Target, a DUF7674 family protein from Enterobacterales: MKNSTTNYIRVFTEKSEYIKNAVNICLEYWSPEEAPLILLFASIGKALANQFDELSDTERELLFQHVEDGMLSNDDDLATAVATGLVESIVNASNGNDELWRRIEKKLGSESQKHAIAWRNFGQ

Starting nanobody (VHH): QVQLVETGGGLVQPGGSLRLSCTASGFTLSPFYSTWYRQAPGKQRELVAVIFPASGATNYTDSVRGRFTISRDNTKNMVYLQMNSLKPEDTAVYYCNVSRVDSWGQGTQVTVSS

Folding the sequences together gives this model.
Amino acid sequence: MKNSTTNYIRVFTEKSEYIKNAVNICLEYWSPEEAPLILLFASIGKALANQFDELSDTERELLFQHVEDGMLSNDDDLATAVATGLVESIVNASNGNDELWRRIEKKLGSESQKHAIAWRNFGQ
Amino acid sequence: QVQLVETGGGLVQPGGSLRLSCTASGFTLSPFYSTWYRQAPGKQRELVAVIFPASGATNYTDSVRGRFTISRDNTKNMVYLQMNSLKPEDTAVYYCNVSRVDSWGQGTQVTVSS
């Protein structure tokens, strides 16, 4: 795994023990093989959505801006893992809970929001 | 400069086929979902097809499902729409779009007529 991708993931795991545990569970499941990057990022997105209401408003702002930074990354593999793994899994985790989705939608950055809305409406 | 250019339109008889191409420049397709829309005279622009990155998940409006196939080639930075079993009601200007781009290209005219 590239240093840039490792550093990107570390921002999440340093800010949230819940996300750190989700990442570790995914890595352990695949060990001794490398976890597929999109699935690892799906674990992060699911964890972020599941703990959404437990986060402070400041934590939400920081973590969701970090998602947006990943969407805009010049590293195509990283940006793809964020879009397809992380953002799509946030949408999937909010299925059946329209109130949660509405609150998440308001925190998504511009590129994240476009992808999430399209996935919600047409991707499932 | 970020740009999308549609090509491949033309005049075709009912039951015929066309393949539309969309060339992206100034950015890479790979992280972003891609769409085809169409606009018939006097009608609003409507979604035709969507393809998602990596997973390759697709969706279509009901009137084209089973006849049209959206695809993409990240190596060539292109999006395609294969159009089979064309009908007169498919006559429209076809536009591609990619989520990274907030503007529309010129489109490509498809005319299905005897």

The site was a largely helical surface. From the binder's CDR1, T28 and S30 hydrogen-bonded to target D76, P31 lay against A79, and Y33 against H115 and A118. CDR2 covered target T84 and a mostly nonpolar patch of A118, W119, F122 and G123, which binder F52 spanned. From CDR3, S99 and D102 held target K114 by a backbone hydrogen bond and a salt bridge, respectively. Numbering is sequential along each chain and follows no antibody scheme. All structures and outcomes here were computed from predicted models of the interface, and none was measured.

Trial 1 made R100K in CDR3, and the variant ranked far worse than the starting design, which remained the reference, meaning the best design so far. Binder R100 had only grazed target E111 and K114, yet with lysine there the nanobody could not be placed reliably. The positive charge was conserved, and such faint contacts did not explain the loss.

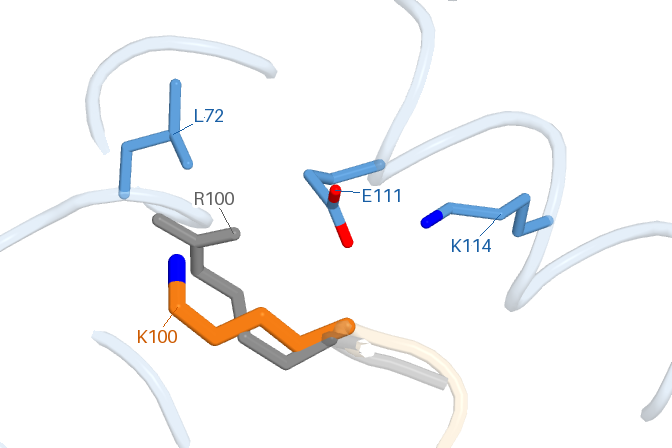
R100K laid onto the earlier design's pose, with the old side chain gray, the new one orange, and target L72, E111 and K114 blue. Each close-up shows one of several predicted models, with close polar atoms joined by dashes; a bond that most other predictions lack is treated as absent in the text.

Trial 2 combined S30R and Y33F in CDR1, and predicted affinity was much higher. Binder S30 had hydrogen-bonded to target D76, whereas the longer, positively charged R30 formed a salt bridge with the adjacent D77. Binder F33 kept the ring's packing on target H115 and A118 and also met K114. Arginine plausibly suited this acidic stretch, and removing the tyrosine hydroxyl may have let the ring settle better, but the trial did not separate the two effects. Both substitutions entered the reference.

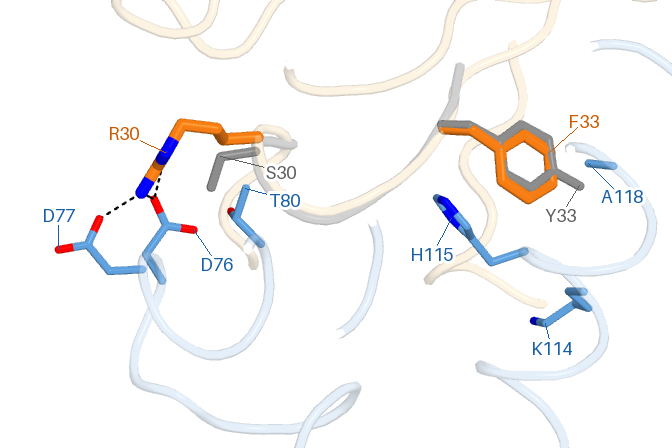
S30R and Y33F beside target D76, D77, T80, K114, H115 and A118.

Trial 3 paired T28E in CDR1 with A54P in CDR2, and the modelled interface deteriorated sharply. In the reference, binder T28 rested on target D76 and binder A54 on target T84; the variant had no dependable binding pose. Glutamate could have been repelled by the target's aspartates, and a second proline directly after binder P53 could have distorted CDR2. Neither substitution was kept.

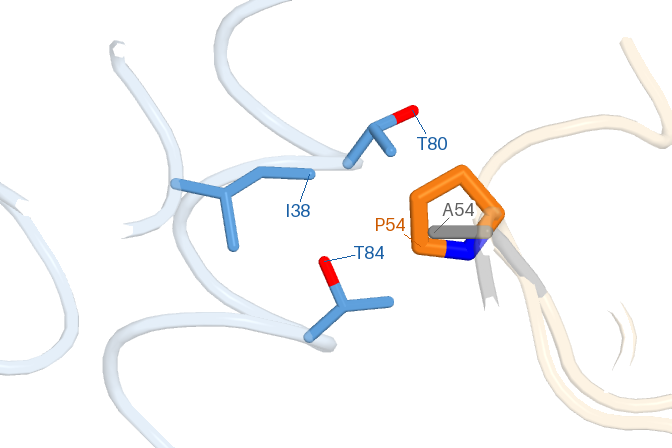
A54P with target I38, T80 and T84.

Trial 4 introduced F33Q and A54N, giving a design expected to be a much weaker binder. Binder F33 had packed against target K114, H115 and A118, and binder A54 against T84, but the new complex was too uncertain to assign contacts. Both substitutions put polar amides where nonpolar groups had packed, and amides are costly to bury without hydrogen-bond partners. Either could have been responsible, and the reference stood.

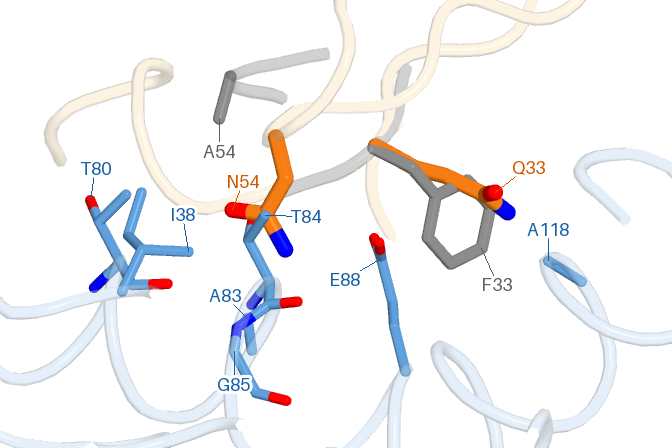
F33Q and A54N laid onto the earlier design's pose, among target residues including I38, T84, E88 and A118.

Trial 5, R30S with P53L, ranked far worse. The reference had a salt bridge from binder R30 to target D77 and packing from binder P53 to target H115, while the variant found no convincing placement. Serine could not supply the charge, and leucine removed proline's restraint on the CDR2 backbone. How much each mattered was unresolved, and both were dropped.

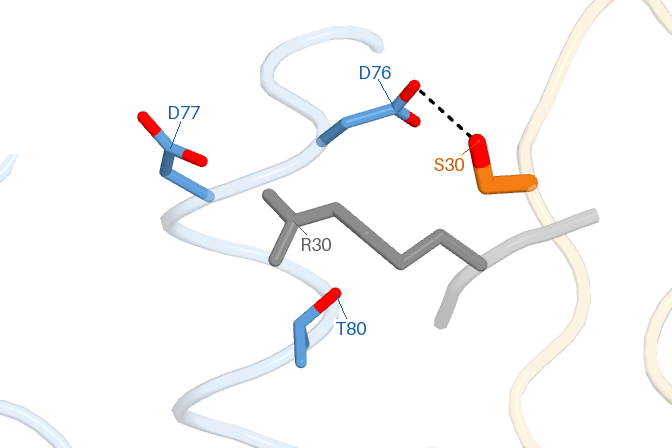
R30S near target D76, D77 and T80.

In trial 6, the single CDR2 substitution A57I improved the modelled interface. Alanine had scarcely reached target W119, whereas isoleucine packed against both W119 and G123. The larger, branched side chain probably filled spare room beside the tryptophan ring and the surface left open by glycine, adding nonpolar contact with no polar group to satisfy. I57 was carried forward with R30 and F33.

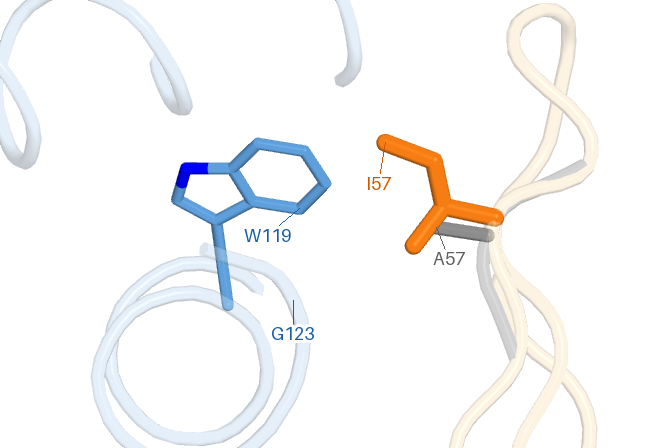
A57I with target W119 and G123.

Trial 7 placed S99W in CDR3, and predicted affinity was much lower. The backbone hydrogen bond from binder S99 to target K114 gave way to tryptophan packing on target M71. Elsewhere, binder P31 gained target T80 but lost D76, binder R30 lost its salt bridge to D77, and binder P53 left H115. Changes across all three loops suggested that the bulky ring had shifted the whole nanobody, costing more than its own contact returned. The reference kept S99.

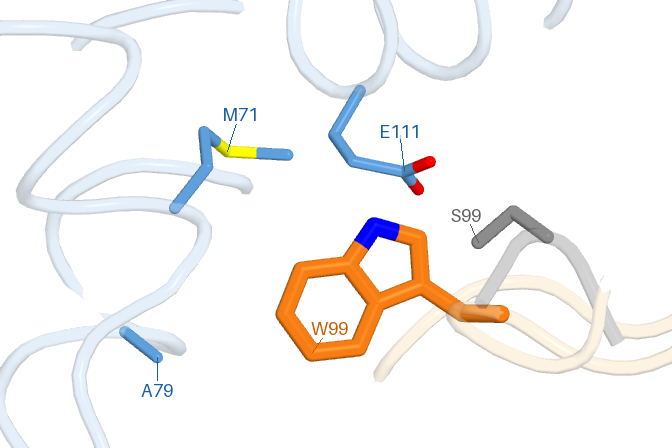
S99W alongside target M71, A79 and E111.

Trial 8 tested P53Y, which ranked worse than the reference. Binder P53 had made a backbone hydrogen bond to target T84 and leaned on H115; tyrosine made no consistent contact. CDR1 also rearranged. Binder L29 met target N74, and binder R30 gained a backbone hydrogen bond to D76 and a hydrogen bond to T80, while binder T28 lost its bond to D76 and binder P31 came away from D76 and A79. The compact proline may have held CDR2 in a shape that seated both loops, and it was retained.

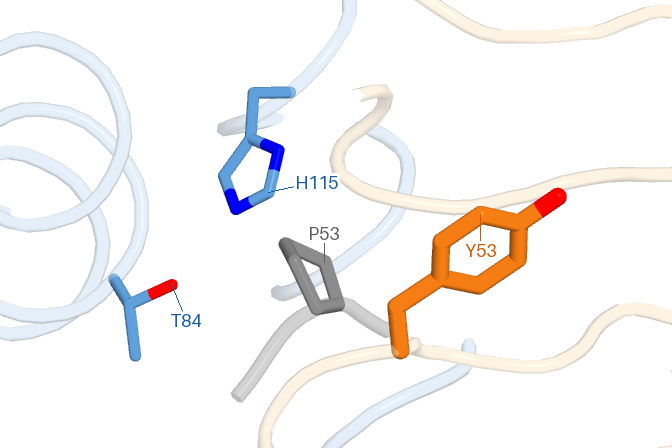
P53Y with target T84 and H115.

With F33L and F52H in trial 9, the modelled interface deteriorated severely. Binder F33 had covered target K114, H115 and A118, and binder F52 had continued along that helix over A118, W119, F122 and G123. No trustworthy pose emerged for the variant. Leucine lacks a flat aromatic face and histidine is smaller and more polar than phenylalanine, so either might have spoiled this packing. Both phenylalanines stayed.

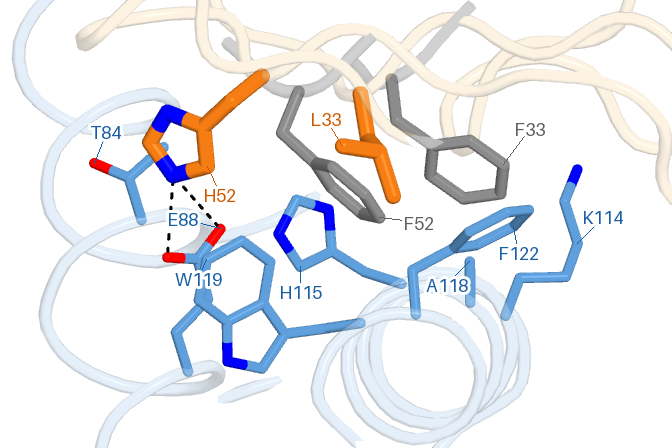
F33L and F52H with target T84, E88, K114, H115, A118, W119 and F122.

Trial 10 brought together F32Y and A54V, and the result was expected to be a stronger binder. Binder F32 had only brushed target M71, whereas Y32 hydrogen-bonded to its backbone, presumably through the added hydroxyl. Binder V54 kept alanine's contact with target T84 and extended to the nonpolar I38. Packing also appeared between binder T28, P31 and P53 and target D76, T80 and T84, respectively. These modest additions seemed to make the fit closer, although neither could be credited alone. The reference now held R30, Y32, F33, V54 and I57.

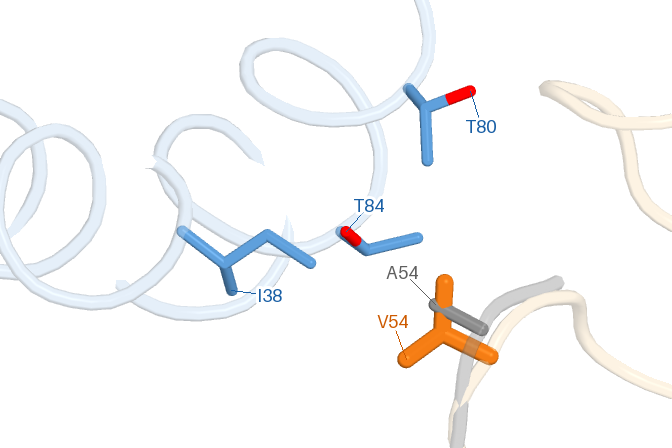
A54V beside target I38, T80 and T84.

Trial 11 made V50L and S99W, and the variant ranked far worse. Binder L50 lay on target F122, as valine had. Binder W99 packed against target L72 and E111 in place of the backbone hydrogen bond to K114, and binder P53 lost its packing on T84. The same K114 bond had disappeared in trial 7, which made tryptophan the likelier cause, though the effect of V50L alone was unknown. Neither was carried forward.

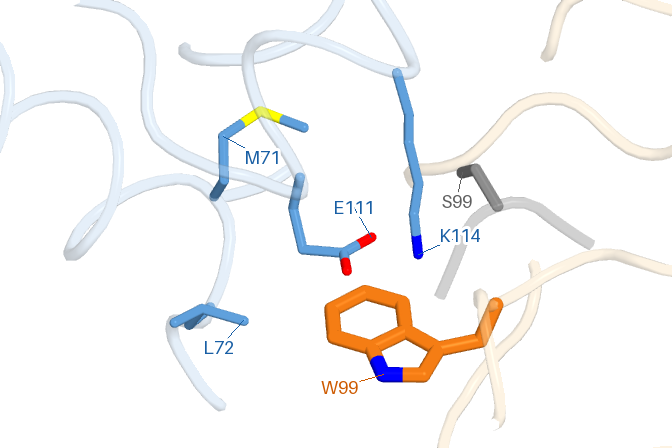
S99W with target M71, L72, E111 and K114.

Trial 12 made the reversion R30S on its own, and predicted affinity was lower. The salt bridge to target D77 vanished, serine found no stable partner, and binder P53 again lost its packing on target T84. This isolated a contribution from arginine, most likely its charge and reach toward the acidic stretch. The loss was milder than in trial 5, hinting that P53L had added to that one, although the backgrounds differed. R30 remained.

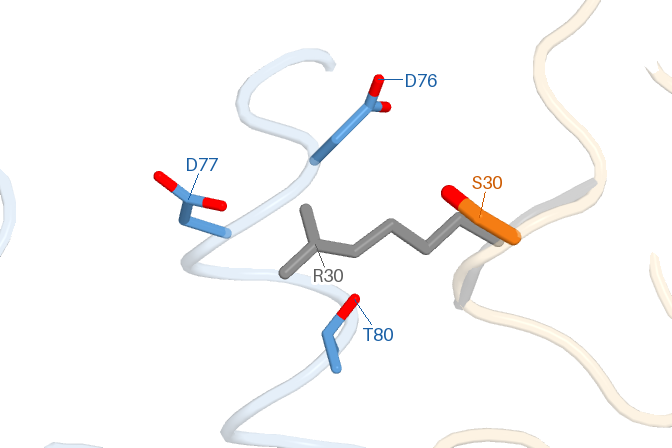
R30S shown with target D76, D77 and T80.

Trial 13, R100Y, ranked about level with the reference, which was left unchanged. Binder R100 by now rested against target L72, and tyrosine did the same, although packing between binder P53 and target T84 was lost. A positive charge therefore seemed unnecessary here. Arginine and tyrosine both offer a flat group that lysine lacks, but trial 1 used a different background, so this was only a tentative explanation for the contrast.

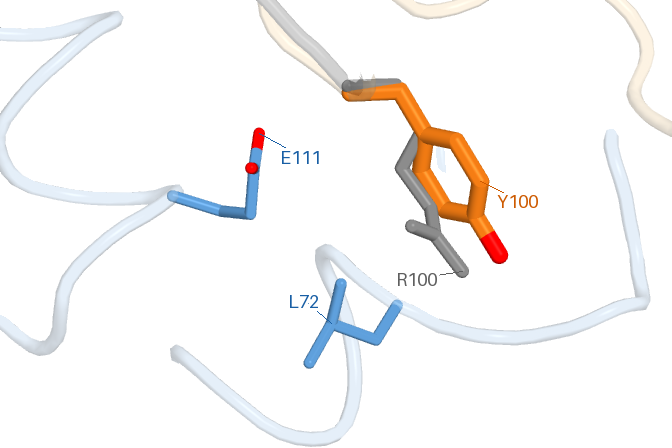
R100Y near target L72 and E111.

Trial 14 put P31Y into CDR1, and the design was expected to bind far more weakly. Binder P31 had sat against target A79 and T80; with tyrosine, the nanobody's position became uncertain. A large ring probably could not fit so close to the helix, and the loop may also have depended on proline's rigidity. The substitution was discarded.

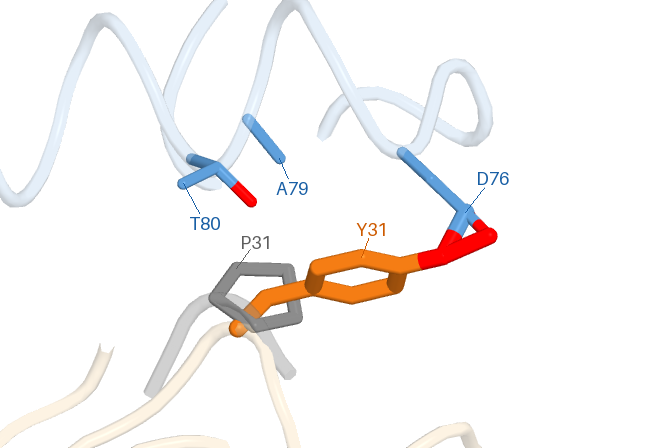
P31Y with target D76, A79 and T80.

Trial 15 combined P31L with I57L, and predicted affinity was far lower. Binder P31 had contacted target A79 and T80, and binder I57 target W119 and G123, but the variant gave no reliable complex to compare. Together with trial 14, this was consistent with a need for a compact, rigid residue at position 31. The altered branching at position 57 could also have contributed. The reference was unchanged.

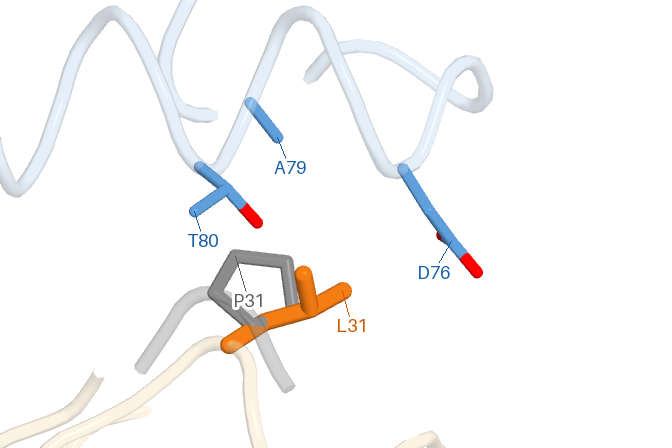
P31L beside target D76, A79 and T80.

In trial 16, F52D caused a large deterioration of the modelled interface. The ring of binder F52 had stretched across target A118, W119, F122 and G123, and with aspartate no well-defined pose remained. A short, charged side chain would cover little of that nonpolar surface and be costly to strip of water. Like the histidine variant in trial 9, this pointed to a preference for a large hydrophobic ring, and F52 was kept.

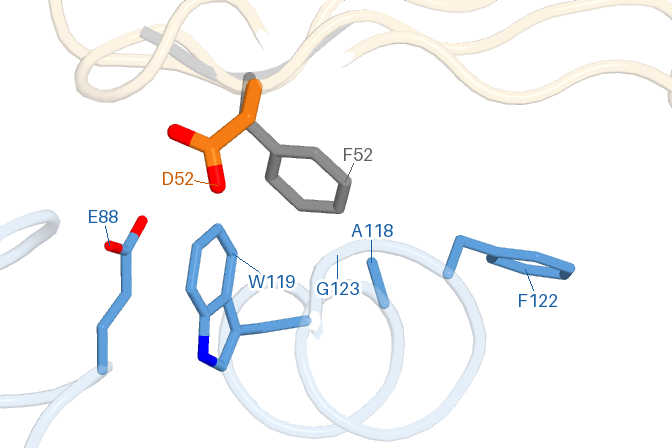
F52D laid onto the earlier design's pose, with target E88, A118, W119, F122 and G123.

The best design overall was the reference from trial 10, carrying S30R, F32Y, Y33F, A54V and A57I. It ranked far better than the starting nanobody, and its interface was predicted with confidence.

Final sequence: QVQLVETGGGLVQPGGSLRLSCTASGFTLRPYFSTWYRQAPGKQRELVAVIFPVSGITNYTDSVRGRFTISRDNTKNMVYLQMNSLKPEDTAVYYCNVSRVDSWGQGTQVTVSS

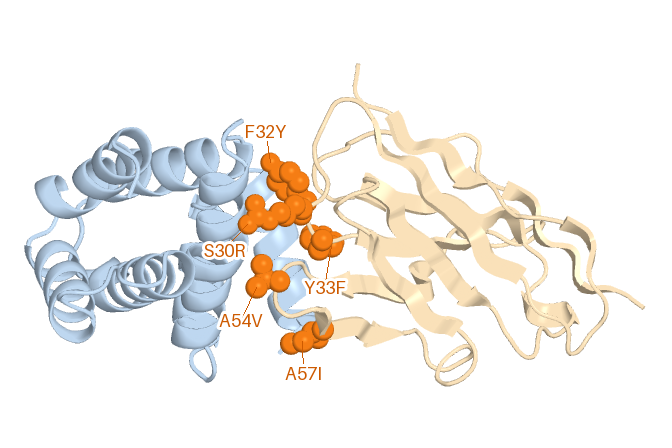
The whole final complex, with the target pale blue, the binder pale orange, and the side chains that differ from the start as orange spheres.

Against this target, the predictions favored nonpolar coverage of the helical face from K114 to G123. Binder F33 and F52 supplied aromatic rings, I57 reached further than alanine, and L47, V50 and N59 gathered around target F122. At the target's acidic D76 and D77, the favored design used a hydrogen bond from binder T28 and a long, positive side chain at position 30. Tyrosine at binder position 32, bonding to the target M71 backbone, and valine at 54, meeting target I38 and T84, were favored as a pair.

The predictions also favored keeping the binder's compact prolines at 31 and 53 and the small serine at 99, which held target K114 together with binder D102. Position 100 accepted arginine or tyrosine against target L72, while lysine fared poorly in the starting design. They argued against bulky replacements at 31, 53 and 99, serine at 30, and a negative charge at 52. Less certainly, because these came only in pairs, they disfavored glutamate at 28, glutamine or leucine at 33, histidine at 52, and proline or asparagine at 54.